# Fitting a nanobody to a helical face of FliT

How can one binder satisfy a surface where oily side chains lie among charged ones? Nonpolar groups tend to favor burial, while charges need water or a partner. That is the problem posed by this largely helical site on the flagellar protein FliT from Rhodocyclales. All structures and binding outcomes here come from calculation, not experiment.

The target sequence: MLTPEICAAMYQCYASMLTAAQNNDLEALSAHEHTLAQLRMRAVEQHTPIELNRESIETMQAQIARMLEIDAQILEYVGPLLEETRKLLSGSVKDRAVRNAYRSAEF

The starting nanobody: QVQLQESGGGLVQAGGSLRLSCVASGRSIEDLIVVWFRQAPGKERKFVAAIFSGVTAYAESVKGRFTISRDNAKNTVHLQMNSLKPEDTAVYYCHSKDFWTGDDYWGKGTQVTVSS

Numbering runs sequentially along each chain, without an antibody scheme. Each variant is built from the best design so far, called the reference, and compared with it.

## Phenylalanine 52 to serine

Which way does predicted binding move with phenylalanine 52 to serine? Sharply downward.

In the binder's CDR2 loop, Phe52 rests against the target's Leu68. Serine is small and polar, and the variant cannot be placed reliably on the target. Leu68 probably loses useful nonpolar cover. The starting design remains the reference.

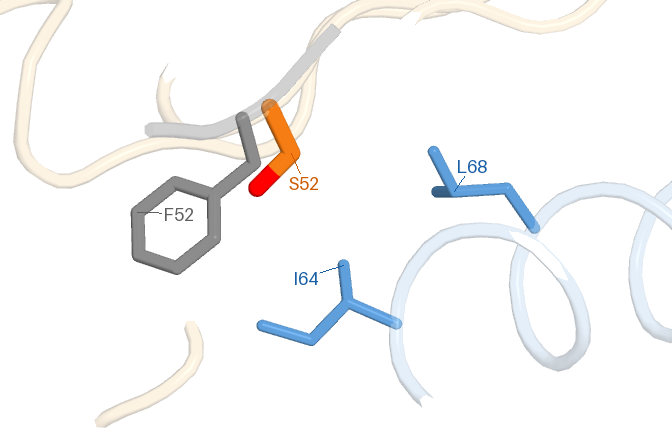
Phenylalanine 52 to serine near target Ile64 and Leu68, with the old side chain gray, the new one orange and target residues blue. The close-ups each come from a single predicted structure, whose polar contacts are dashed; some don't hold up in repeat predictions, and the text doesn't count them.

## Phenylalanine 99 to leucine

Does phenylalanine 99 to leucine sacrifice predicted binding strength? Yes, it does.

Phe99, in CDR3, lies against the target's Leu2 and Met10, and its backbone hydrogen-bonds to target Arg40. With leucine, the binding geometry becomes uncertain. Leucine is also nonpolar, so the ring's size or flatness may matter. Phe99 stays.

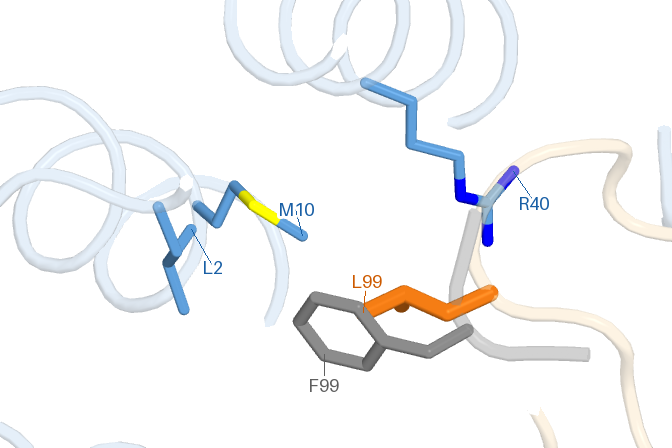
Phenylalanine 99 to leucine beside target Leu2, Met10 and Arg40.

## Tryptophan 100 to glutamate

Does the tryptophan 100 to glutamate variant gain or lose affinity? It is predicted to lose a great deal.

Trp100 of CDR3 covers the target's Ala43. Glutamate replaces a broad ring with a charge that prefers water, probably a poor match for alanine's methyl group. No dependable complex emerges, and the change is dropped.

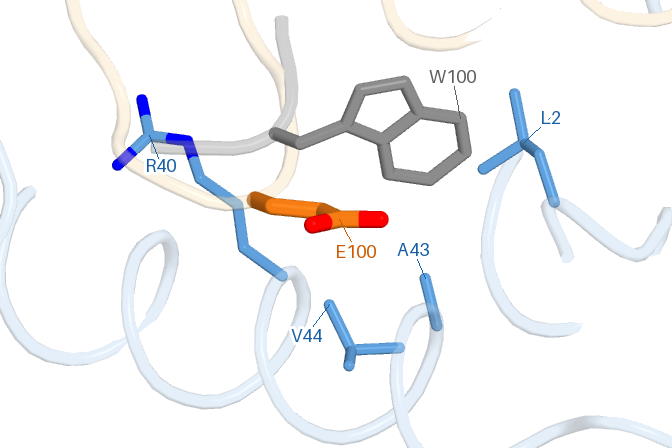
Tryptophan 100 to glutamate with target Leu2, Arg40, Ala43 and Val44.

## Isoleucine 51 to phenylalanine

Is isoleucine 51 to phenylalanine likely to strengthen binding? No, it is expected to weaken it greatly.

Ile51 in CDR2 only grazes the target's Leu68, so that contact hardly explains why the variant has no clear docking position. The larger ring might disturb the loop itself. Ile51 is retained.

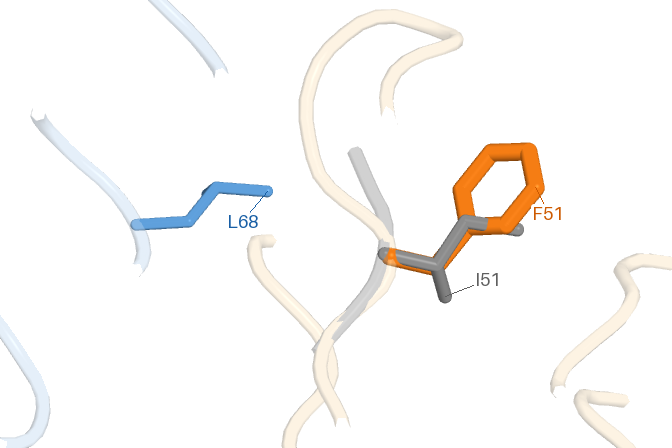
Isoleucine 51 to phenylalanine near target Leu68, with the variant overlaid on the earlier pose.

## Lysine 97 to tryptophan

True or false: lysine 97 to tryptophan boosts predicted affinity. False; it falls steeply.

Lys97 in CDR3 forms a salt bridge with the target's Asp71 but also sits near the positive target Arg40. Tryptophan removes both attraction and repulsion, adds bulk, and leaves the pose unresolved. The salt bridge may be worth more than the repulsion costs. The reference holds.

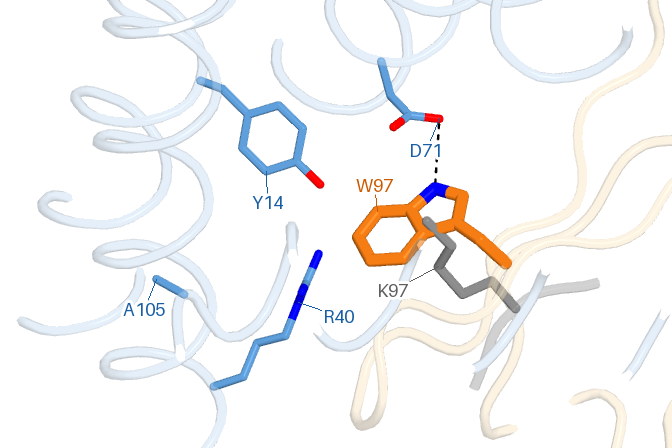
Lysine 97 to tryptophan among target Tyr14, Arg40, Asp71 and Ala105.

## Lysine 97 to leucine

What would you anticipate from lysine 97 to leucine? A decline in modelled binding.

Leucine is much smaller than tryptophan, yet it too yields no trustworthy pose. Neither can pair with the target's Asp71, which suggests that bulk alone is not the trouble. Lys97 stays.

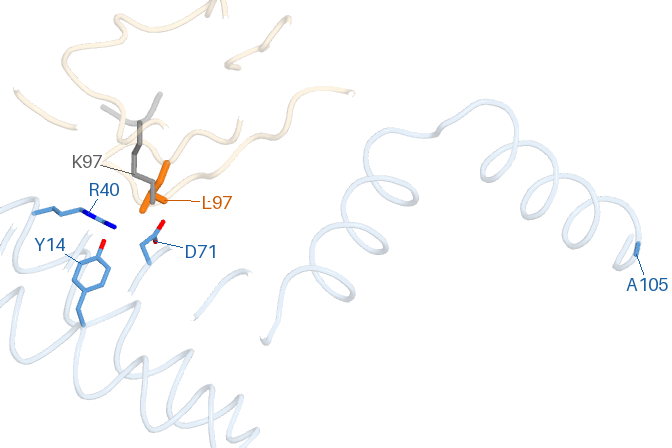
Lysine 97 to leucine among target Tyr14, Arg40, Asp71 and Ala105.

## Threonine 101 to tyrosine

Where does predicted binding go with threonine 101 to tyrosine? It stays about level.

Thr101 in CDR3 merely brushes the target's Arg40, whereas tyrosine settles against target Val44. The pose shifts, and the binder's His95 meets target Leu75. The added packing brings no clear net benefit, so the change is set aside.

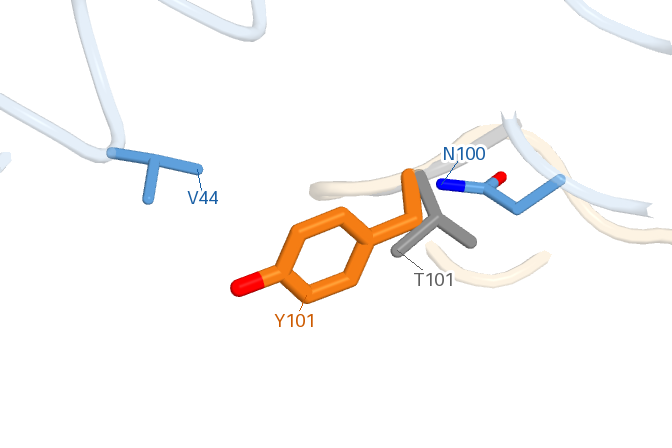
Threonine 101 to tyrosine near target Val44 and Asn100, with the old binder overlaid on the new pose.

## Aspartate 104 to serine

Does aspartate 104 to serine cost binding strength? No, predicted strength improves.

Neither side chain at this CDR3 position keeps steady contact with the target, so the contacts do not explain the gain. Removing a negative charge could alter longer-range electrostatics or the loop's shape. The Ser104 variant becomes the reference.

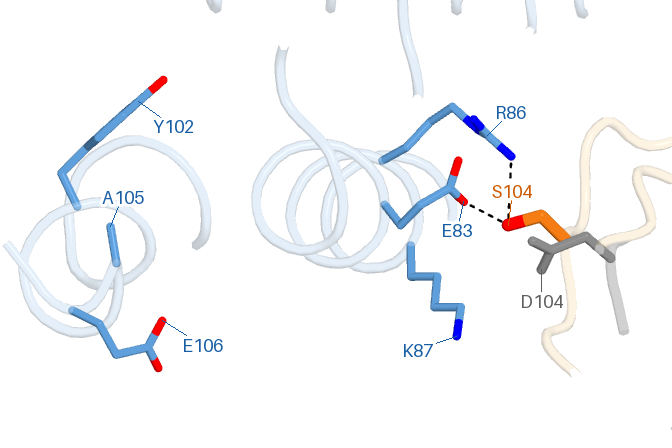
Aspartate 104 to serine with target Glu83, Arg86, Lys87, Tyr102, Ala105 and Glu106.

## Isoleucine 33 to threonine and valine 55 to glycine

Is affinity gained or lost with isoleucine 33 to threonine plus valine 55 to glycine? The prediction is a heavy loss.

Ile33 in CDR1 presses on the target's Leu68, while Val55 in CDR2 spans target Gln61, Ile64 and Ala65. Both changes strip away nonpolar surface, a plausible reason that no convincing pose remains. Their shares cannot be separated, and neither is kept.

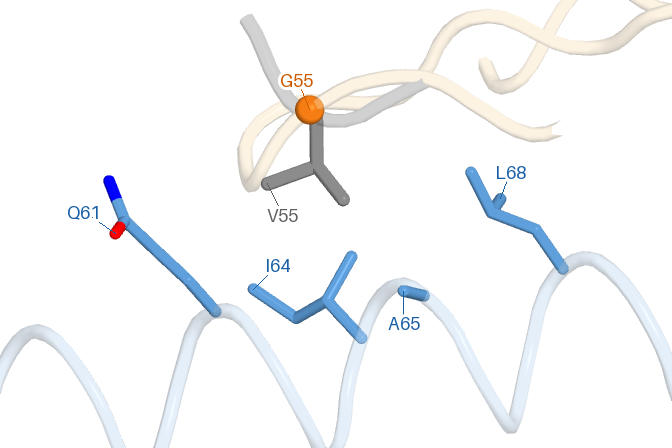
Valine 55 to glycine near target Gln61, Ile64, Ala65 and Leu68, with the variant overlaid on the earlier pose.

## Lysine 97 to phenylalanine

Is lysine 97 to phenylalanine likely to tighten binding? No, modelled binding is far weaker.

Phenylalanine offers the target's Asp71 no countercharge, and the binder's placement is again uncertain. All the neutral replacements point to a need for the salt bridge, with the steeper losses for aromatic rings perhaps reflecting added crowding. The change is discarded.

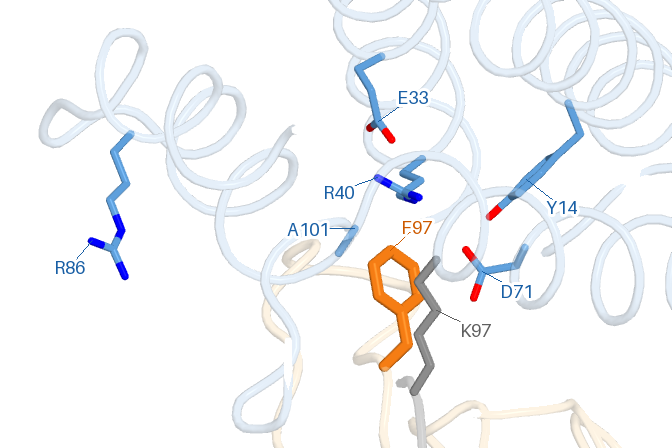
Lysine 97 to phenylalanine with target residues including Tyr14, Arg40 and Asp71.

## Alanine 50 to serine and phenylalanine 99 to methionine

True or false: alanine 50 to serine with phenylalanine 99 to methionine raises predicted affinity. False; it drops markedly.

Ala50 in CDR2 touches the target's Leu68, where serine would add a hydroxyl to a nonpolar contact. Methionine replaces the rigid ring against target Leu2 and Met10 with a flexible chain. Either change, or both, could explain the lack of a settled pose. Both are dropped.

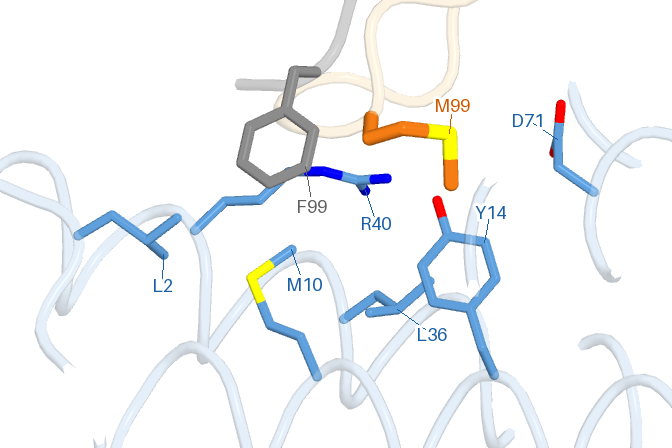
Phenylalanine 99 to methionine near target residues including Leu2, Met10 and Arg40, with the variant overlaid on the earlier pose.

## Histidine 95 to tryptophan

What would you expect from histidine 95 to tryptophan? An improvement in predicted binding.

In the reference, His95 at the base of CDR3 already lies against the target's Leu75. Tryptophan keeps that contact with a larger, less polar ring, which probably suits leucine better.

The pose also shifts. The binder's Lys97 now packs against target Asp71 and hydrogen-bonds to target Tyr102, while the binder's Ser104 gains a backbone-to-backbone hydrogen bond with target Asn100. These may share in the gain. Trp95 joins Ser104 in the reference.

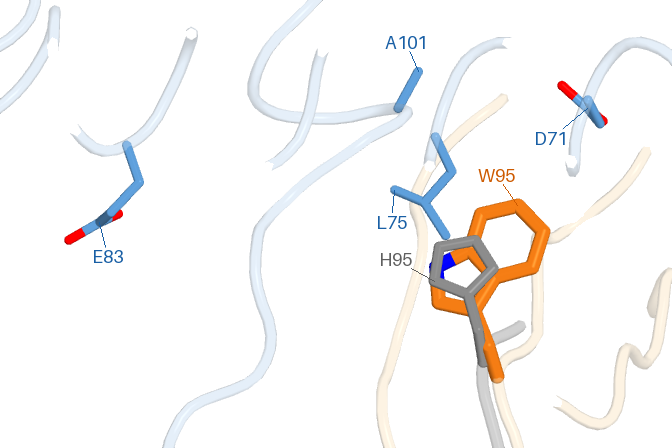
Histidine 95 to tryptophan with target Asp71, Leu75, Glu83 and Ala101.

## Isoleucine 33 to alanine and valine 55 to serine

Which way does computed binding move with isoleucine 33 to alanine and valine 55 to serine? Far downward.

Alanine shortens the binder's reach toward target Leu68, and serine puts a polar group where valine meets target Gln61, Ile64 and Ala65. No reliable pose results. As with the earlier pair, at least one position seems to need its nonpolar bulk. The reference stands.

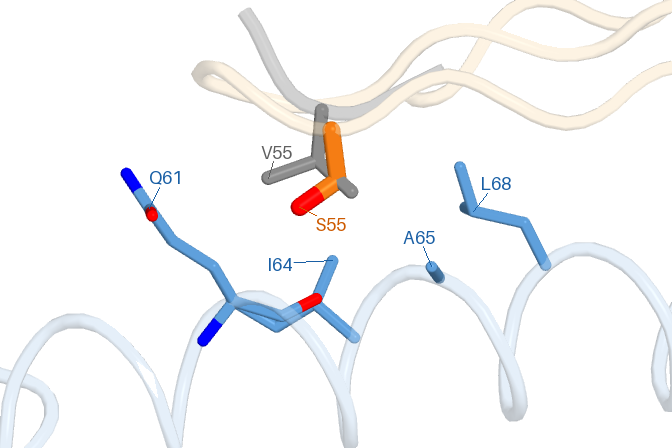
Valine 55 to serine near target Gln61, Ile64, Ala65 and Leu68, with the variant overlaid on the earlier pose.

## Alanine 57 to aspartate

Does alanine 57 to aspartate give up binding strength? Yes, according to the prediction.

Ala57 in CDR2 sits against the target's Glu69. Aspartate turns that neutral contact into a close approach of negative charges, and repulsion is the likely penalty. Ala57 stays.

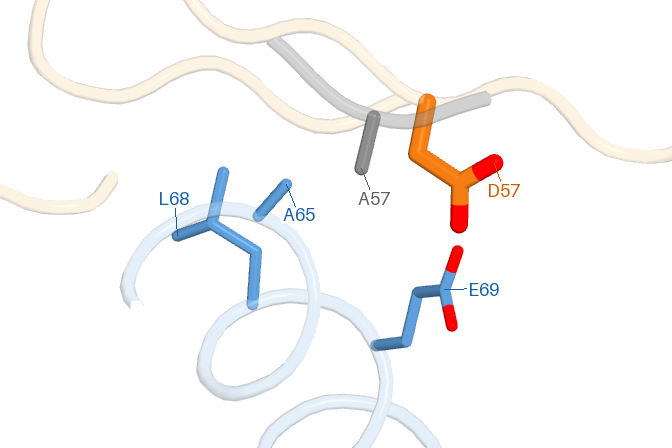
Alanine 57 to aspartate beside target Ala65, Leu68 and Glu69.

## Tryptophan 100 to tyrosine

Does the tryptophan 100 to tyrosine variant gain or lose predicted affinity? It loses affinity.

In the reference, Trp100 covers both Ala43 and Val44 of the target. Tyrosine retains only Val44. Together with the larger loss for glutamate, this suggests that the patch rewards broad nonpolar coverage. Trp100 is retained.

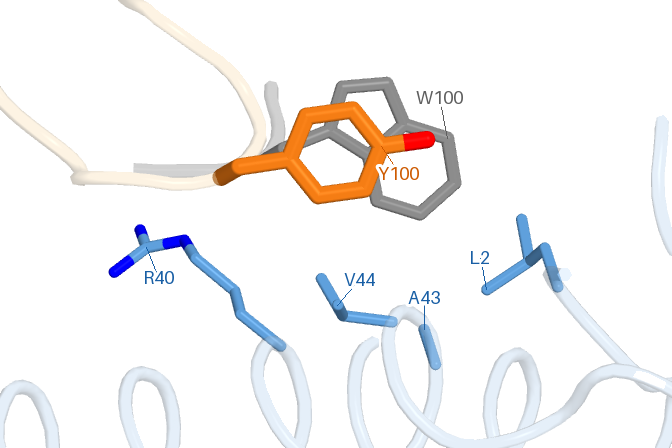
Tryptophan 100 to tyrosine with target Leu2, Arg40, Ala43 and Val44.

## Valine 35 to isoleucine and serine 104 to methionine

Are valine 35 to isoleucine and serine 104 to methionine likely to strengthen binding together? Yes, predicted binding improves.

Val35 in CDR1 scarcely reaches the target's Ala72, while the longer isoleucine packs against it. Ser104 hydrogen-bonds to the backbone of target Asn100 and Ala101 and touches Ala101; methionine trades these contacts for packing on target Tyr102.

The binder's Lys97 loses its packing on Asp71 and its hydrogen bond to Tyr102, and the binder's Trp106 leaves target Leu75. The new nonpolar contacts may outweigh these losses, though neither change can be credited alone. Both are kept.

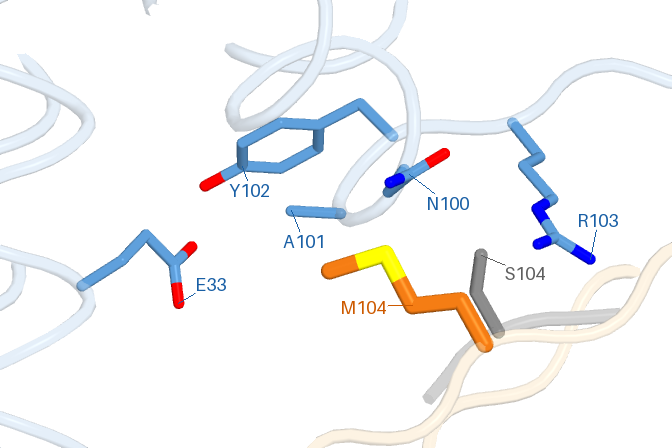
Serine 104 to methionine with target Glu33, Asn100, Ala101, Tyr102 and Arg103.

## The resulting design

The best design overall: QVQLQESGGGLVQAGGSLRLSCVASGRSIEDLIVIWFRQAPGKERKFVAAIFSGVTAYAESVKGRFTISRDNAKNTVHLQMNSLKPEDTAVYYCWSKDFWTGDMYWGKGTQVTVSS

It carries Ile35, Trp95 and Met104, has a confidently modelled interface, and is predicted to bind far better than the starting nanobody.

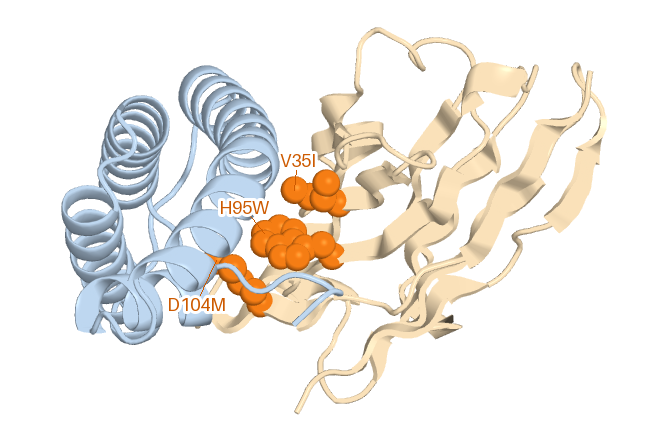
The whole final complex, with the target pale blue, the binder pale orange and side chains that differ from the start as orange spheres.

## What this target wants

The predictions favor nonpolar cover along the target helix bearing Ile64, Leu68, Ala72 and Leu75. The binder's Ile33, Ala50, Phe52 and Val55 gather around the Ile64 and Leu68 end, while Ile35, Phe37, Phe47 and Trp95 cover the Ala72 and Leu75 end. Large rings are preferred at binder positions 52 and 95.

They also favor the binder's Phe99 against target Leu2 and Met10, and its Trp100 across target Ala43 and Val44. Binder position 97 does best as lysine, which in the final model pairs with target Asp71 and hydrogen-bonds to target Tyr14. At binder position 104, serine is preferred to aspartate, and methionine is supported only in company with Ile35.

The predictions disfavor smaller or more polar side chains at the main packing positions, nonpolar replacements for the binder's Lys97, phenylalanine at binder position 51, and a negative charge facing the target's Glu69.